User: The target is the bacterial ATP-dependent Clp protease adapter protein ClpS.

Target sequence: MYKVLMLNDDYTPMDFVVHILLKYFQKSEDEAVQIMLNVHQTGVGICGVYSFEIAETKVMQVIDDAKRNEHPLQCTLEKE

Starting nanobody, numbered sequentially: EVQLVESGGGLVQAGGSLRLSCVASGIDVEDSVLAWYRQPPGNERDWVATILEQSTYYADSVKGRFTVSRDNAKNTLYLQMNSLEPEDTATYYCWDYMRDIWGQGTLVTVSS

Backbone model:
Amino acid sequence: MYKVLMLNDDYTPMDFVVHILLKYFQKSEDEAVQIMLNVHQTGVGICGVYSFEIAETKVMQVIDDAKRNEHPLQCTLEKE
Amino acid sequence: EVQLVESGGGLVQAGGSLRLSCVASGIDVEDSVLAWYRQPPGNERDWVATILEQSTYYADSVKGRFTVSRDNAKNTLYLQMNSLEPEDTATYYCWDYMRDIWGQGTLVTVSS
Repeated sequence: MYKVLMLNDDYTPMDFVVHILLKYFQKSEDEAVQIMLNVHQTGVGICGVYSFEIAETKVMQVIDDAKRNEHPLQCTLEKE
Repeated sequence: EVQLVESGGGLVQAGGSLRLSCVASGIDVEDSVLAWYRQPPGNERDWVATILEQSTYYADSVKGRFTVSRDNAKNTLYLQMNSLEPEDTATYYCWDYMRDIWGQGTLVTVSS
């Protein structure tokens, strides 16, 4: 199983991070806000844990959405 | 010191409206991530609404009936509650996500 990680940066809006968590990671709105704040305050947060293929797809979706919206948001995966 | 003070609760008939206020000191509501929670009698606190930058988020049970907003000049968070139902009876709290600071709460009782 692989963790999908989101990295903080000083430029991506907080509400865009919440949008990503809602759209791709099936978080409730309250949970998404809490994960976003954890990323903001600590530098990195876990968006979810998935099989390699699913985790890779989610990372690609996040990066594509961020690029379309001109945000530098970084997302990666790490073996659990 | 950061402080959040709720007001505006009371007794209201089903179908009625109330507006709750949360006055902040020690922080600016404009730069904060703030939420309303409620605790029905004998139950856990439930999330109601959050305001974050230019976005608002709502629990499904209140969507279309409740509106969260803020007035930066008065440093105040609001919850406009319309079409109230007995199930909305609870103590309502405002909360600062970043500082983990709660207000004292304001009681809303909705009678049928």

All structures and binding changes here are computed predictions, not measurements.

The first trial replaces L with V at position 52 in the binder's CDR2, where leucine touches target M14, D15 and M36. Is the variant predicted to bind more strongly or more weakly than the start?

Expert: More strongly, by prediction, so it becomes the running best. Valine keeps those contacts and adds target V33, while the binder's own V33 reaches target M14. The shorter side chain may let the surfaces settle closer.

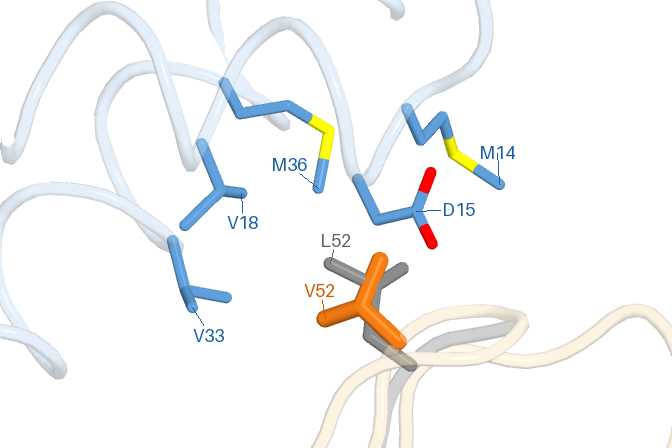
L to V at position 52, old side chain gray and new orange, with target M14, D15, V33 and M36 in blue. The close-ups each come from a single predicted structure, whose polar contacts are dashed; some don't hold up in repeat predictions, and the text doesn't count them.

User: Next come D to T at position 28 in CDR1, and M to F at 98 and R to S at 99 in CDR3. Only M98 has a steady contact, with target M14. Is the binder likely to get stickier?

Expert: Yes, likely much stickier, and all three replacements carry forward. F98 only grazes target M14 and H40, but binder W95 now meets target L37, and binder Y97 hydrogen-bonds to target H40. CDR3 may sit better, though no single replacement can be credited.

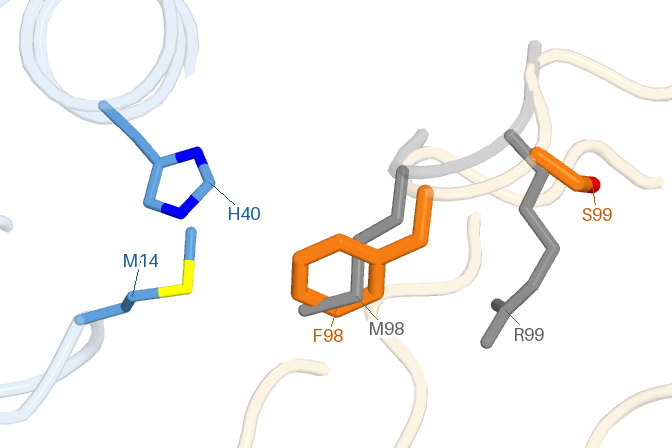
M to F at position 98 and R to S at 99, with target M14 and H40.

User: Would T to R at position 56, Y to M at 97 and F to H at 98 be expected to mature affinity? T56 brushes target E29, Y97 engages target L37 and H40, and F98 grazes target M14 and H40.

Expert: No, predicted affinity erodes sharply. The variant cannot be placed reliably on the target. Losing the tyrosine's hydrogen bond is one possible cause.

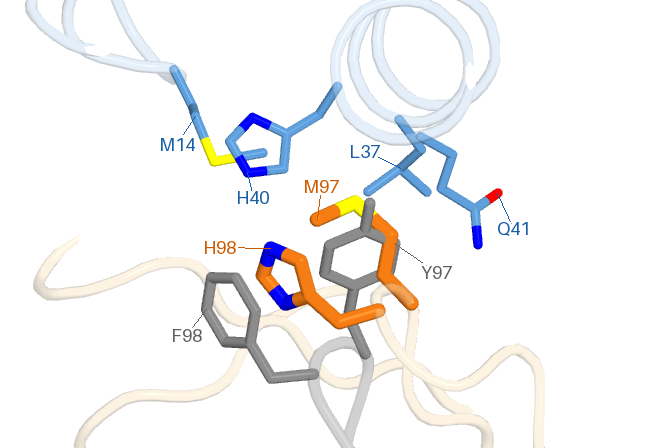
Y to M at position 97 and F to H at 98, with target M14, L37 and H40.

User: Is F to W at position 98 alone, at that light contact with target M14 and H40, likely to harm binding?

Expert: Yes, likely very harmful. Tryptophan presses more fully on both, but binder Y97 trades target H40 for a hydrogen bond to Q41, and binder W95 leaves target L37. The larger ring seems to displace its neighbors.

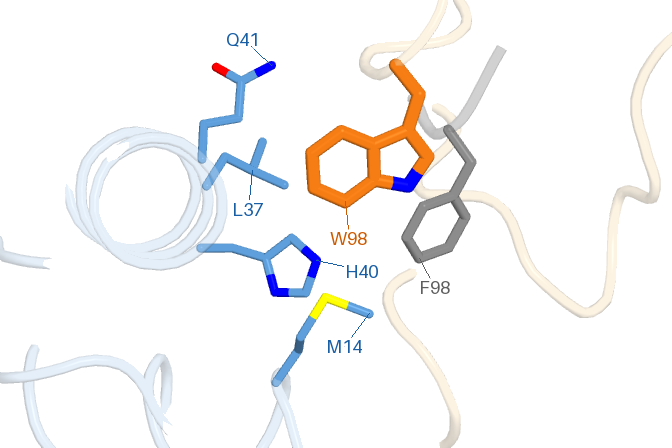
F to W at position 98, with target M14, L37, H40 and Q41.

User: Take V to P at position 33, S to K at 55 and Y to H at 57. Binder V33 touches target M14, S55 hydrogen-bonds to target D15, and Y57 rests on target V18, E29 and V33. Is this worth pursuing for binding?

Expert: No, it is predicted to bind far worse, with no dependable pose. Proline could distort CDR1 while the other replacements disturb CDR2's contacts, but their effects cannot be separated.

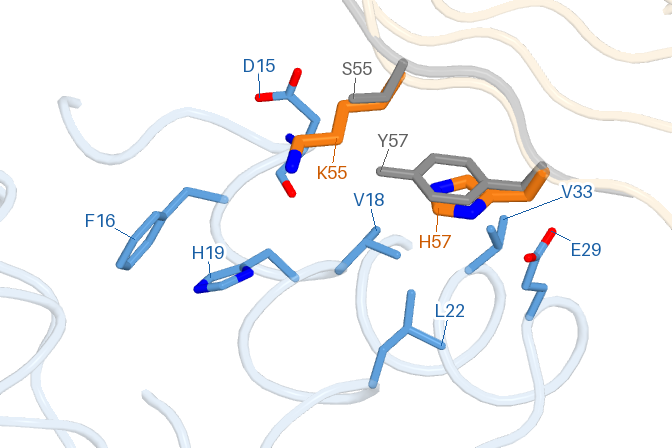
Y to H at position 57 and S to K at 55, with target D15, V18, E29 and V33.

User: Would V to I at position 52, Y to R at 97 and D to K at 100 hurt the binder's modelled grip? V52 touches target M14, Y97 meets target L37 and H40, and D100 has no steady partner.

Expert: Yes, predicted binding weakens greatly, and no clear arrangement emerges. Flexible, charged arginine may be a poor substitute for a ring against target L37.

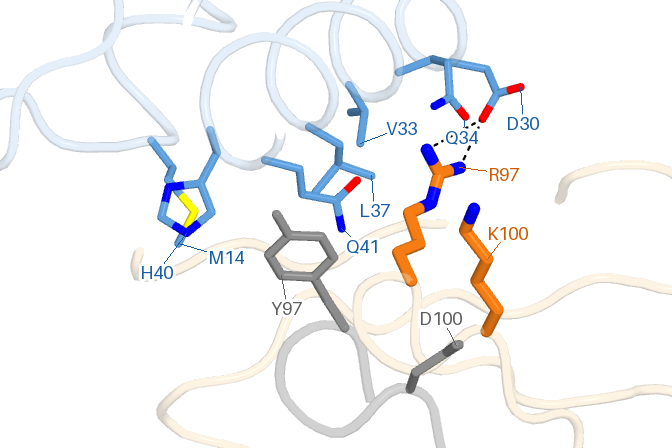
Y to R at position 97 and D to K at 100, with target L37, H40 and Q41.

User: Now T to V at position 50 and Y to F at 57 each remove a hydroxyl. Both old residues touch target V33, and Y57 also meets target V18 and E29. Is the variant a stronger or weaker binder than the running best?

Expert: Neither, it is predicted to be about on par and is not kept. V50 retains its contact, F57 adds target D15, H19 and L22, and binder S55 gains a hydrogen bond to H19. However, binder E53 loses its hydrogen bonds to the target backbone, perhaps cancelling the gains.

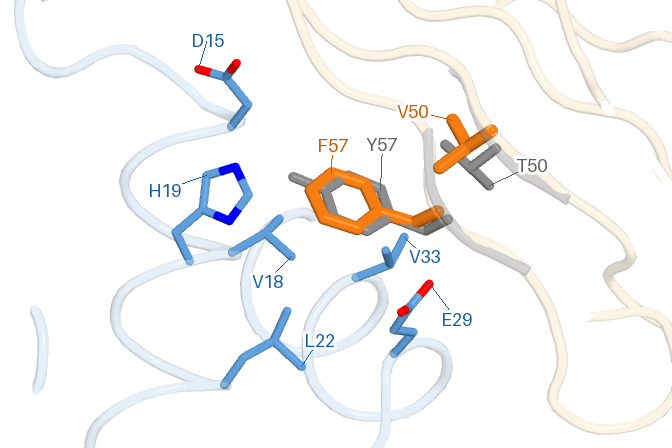
Y to F at position 57 and T to V at 50, with target V18, H19, L22 and V33.

User: Are E to D at position 53, S to D at 55 and F to W at 98 likely to make the binder stickier? E53 hydrogen-bonds to the backbone of target M14 and D15, S55 bonds to D15, and F98 skims target M14 and H40.

Expert: No, likely far less sticky, with no trustworthy pose. Aspartate at 55 may repel target D15, and the tryptophan is already unfavorable alone.

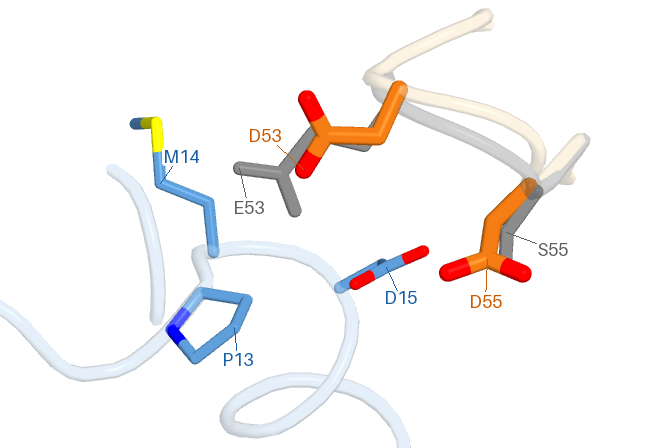
E to D at position 53 and S to D at 55, with target P13, M14 and D15.

User: Would S to Y at position 55 and Y to M at 58 count as affinity-maturing? S55 hydrogen-bonds to target D15, and Y58's backbone to target E29.

Expert: No, computed affinity falls steeply, and the binder's placement is uncertain. Methionine could still make a backbone bond, so suspicion falls more on bulky tyrosine taking the small serine's place.

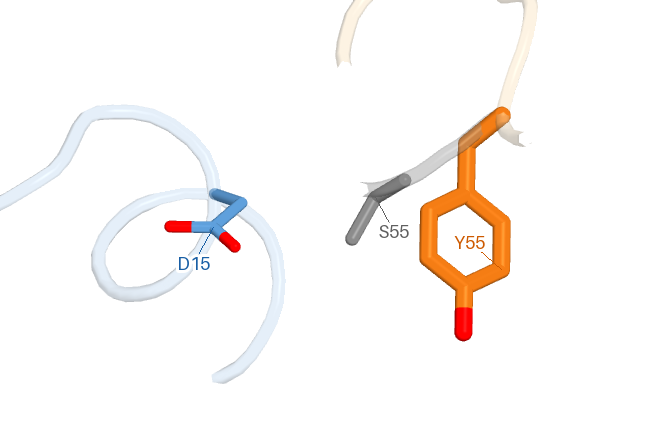
S to Y at position 55, with target D15.

User: Are E to R at position 53 and Y to W at 97 likely to be harmful? E53 lies along target P13, M14 and D15, and Y97 against target L37 and H40.

Expert: Yes, likely severely so, and no convincing complex is predicted. Arginine might seem to suit the acidic target D15, but its side chain cannot accept hydrogen bonds from the backbone as glutamate can. Tryptophan may also fit poorly.

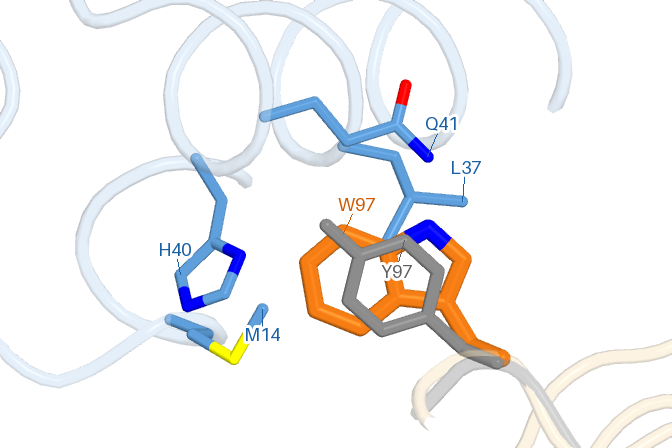
Y to W at position 97, with target M14, L37, H40 and Q41.

User: Is Q to G at position 54 with Y to R at 97 worth pursuing? Q54 hydrogen-bonds through its backbone to target D15, and Y97 bonds to target H40.

Expert: No, it is expected to bind much worse, and its contacts cannot be read reliably. Glycine may loosen CDR2, while arginine again removes the ring beside target L37.

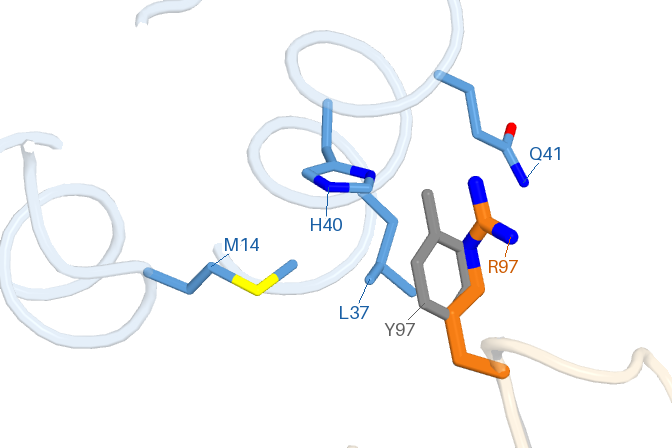
Y to R at position 97, with target M14, L37, H40 and Q41.

User: Would V to N at position 52, T to H at 56 and F to M at 98 hurt the grip? V52 rests on target M14, T56 brushes target E29, and F98 skims target M14 and H40.

Expert: Yes, the modelled grip weakens greatly. N52 hydrogen-bonds to target D15, H56 has no steady partner, and M98 grazes target H40. The binder shifts, and its W47 and T50 lose target E29 and V33 respectively. The new bonding apparently fails to compensate.

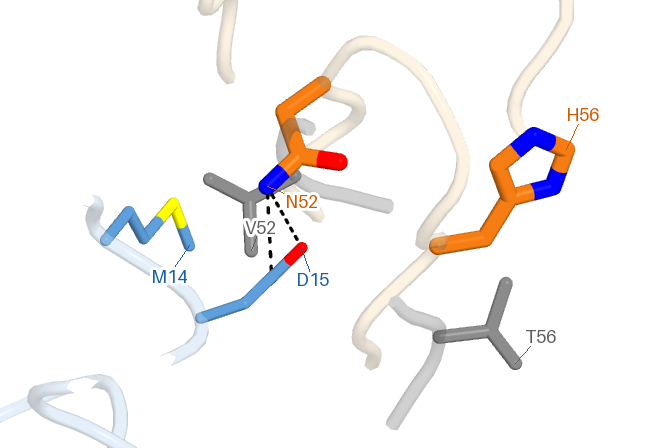
V to N at position 52 and T to H at 56, with target M14 and D15.

User: Next are Y to V at position 97, which contacts target L37 and H40, and D to K at 100, which has no steady contact. Stronger or weaker than the running best?

Expert: Far weaker, by prediction. V97 touches target M14 and H40 but loses L37 and the hydrogen bond, and K100 scarcely reaches H40. Binder W47's contacts also rearrange, suggesting that the disturbance spreads to the framework.

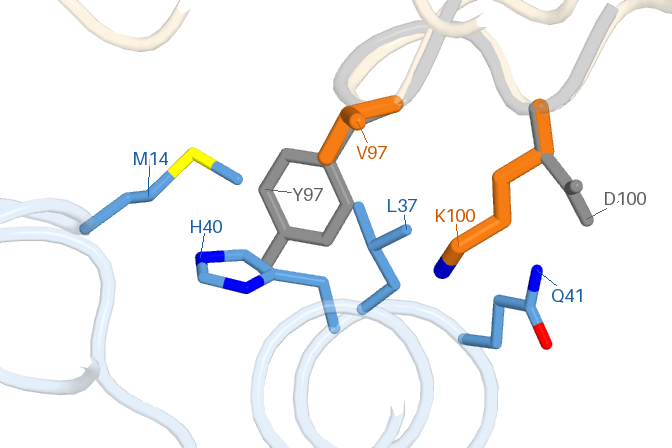
Y to V at position 97 and D to K at 100, with target M14, L37 and H40.

User: Is S to R at position 55 alone likely to make the binder stickier? Serine hydrogen-bonds to target D15.

Expert: No, likely much less sticky. Arginine touches target D15 without a hydrogen bond or salt bridge, the pose moves, and binder Q54 loses its bond to D15. Small size and bonding geometry seem to matter more here than opposite charge.

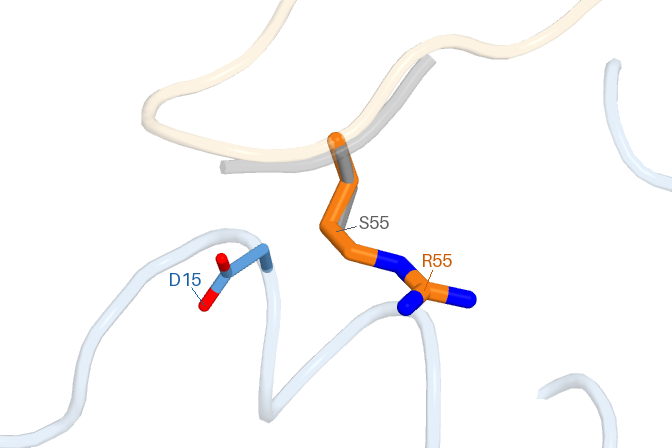
S to R at position 55, with target D15.

User: Would Y to H at position 57 alone mature affinity? Tyrosine lies against target V18, E29 and V33.

Expert: No, predicted affinity erodes badly. Histidine keeps those partners, but binder S55 loses target D15 and binder W95 loses target L37. A smaller, more polar ring probably suits this largely hydrophobic helical patch less well.

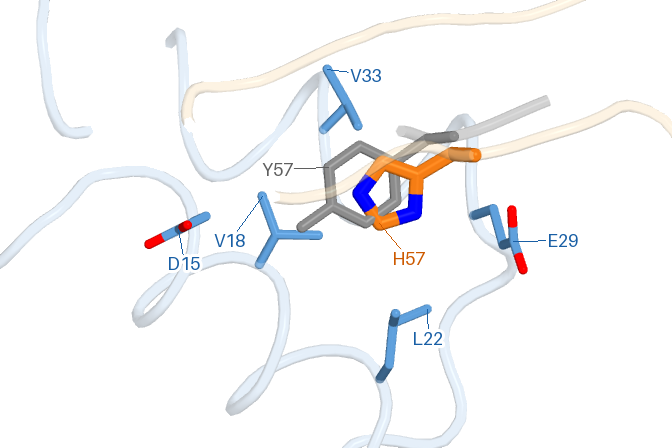
Y to H at position 57, with target D15, V18, L22, E29 and V33.

User: Are T to K at position 50, S to F at 55 and Y to R at 97 likely to harm binding? T50 touches target V33, S55 bonds to target D15, and Y97 meets target L37 and H40.

Expert: Yes, likely very harmful, with no reliable pose. Charges beside hydrophobic residues and a ring in place of serine could each contribute.

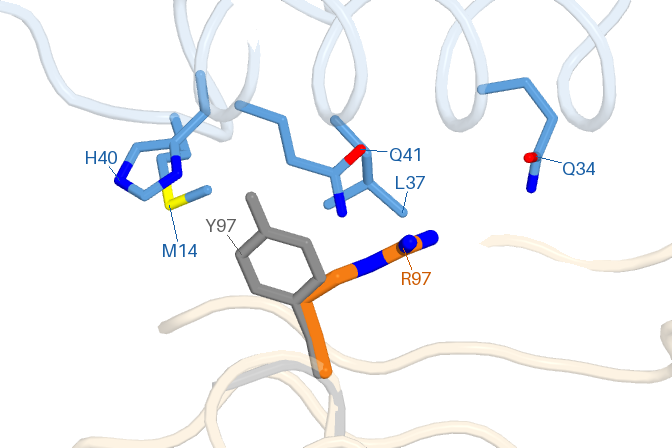
Y to R at position 97, with target Q34, L37, H40 and Q41.

User: Is E to D at position 53 with Y to F at 57 worth pursuing? E53 touches target P13 and bonds to the backbone of target M14 and D15, while Y57 rests on target V18, E29 and V33.

Expert: Yes, it is predicted to bind better and becomes the running best. D53 keeps both backbone bonds, F57 adds target D15, H19 and L22, and binder S55 bonds to H19. The shorter acid may preserve bonds that are lost when F57 accompanies V50, though neither replacement is tested alone.

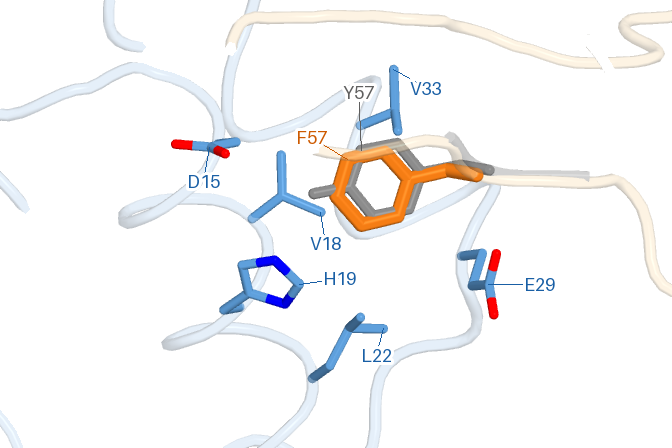
Y to F at position 57, with target D15, V18, H19, L22, E29 and V33.

User: Which design is best overall?

Expert: That one, with a confidently modelled interface and far better predicted binding than the start. It carries D to T at position 28, L to V at 52, E to D at 53, Y to F at 57, M to F at 98 and R to S at 99.

Final sequence: EVQLVESGGGLVQAGGSLRLSCVASGITVEDSVLAWYRQPPGNERDWVATIVDQSTFYADSVKGRFTVSRDNAKNTLYLQMNSLEPEDTATYYCWDYFSDIWGQGTLVTVSS

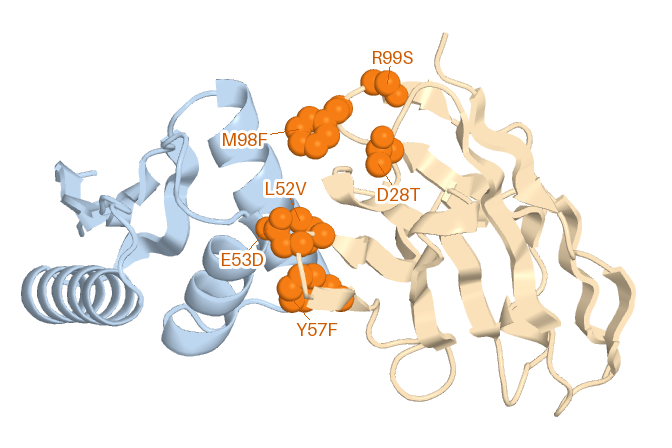
The final complex, target pale blue and binder pale orange, with side chains that differ from the start as orange spheres.

User: What does this target want from a binder?

Expert: In CDR2, the predictions favor compact valine at 52, an acid at 53 to bond with the backbone of target M14 and D15 despite the nearby like charge, and serine at 55 for target D15 and H19. Position 57 suits phenylalanine or tyrosine against target V18 and V33. In CDR3, they favor tyrosine at 97 against target L37 and H40, flanked by binder W95 and F98, although 97 is never changed alone. Binder W47, K63 and the backbone of Y58 hold target E29.

The predictions argue against bulk at 55, histidine at 57, tryptophan at 98 and combinations that remove Y97. They also discourage adding positive charge simply because the target has acidic residues nearby.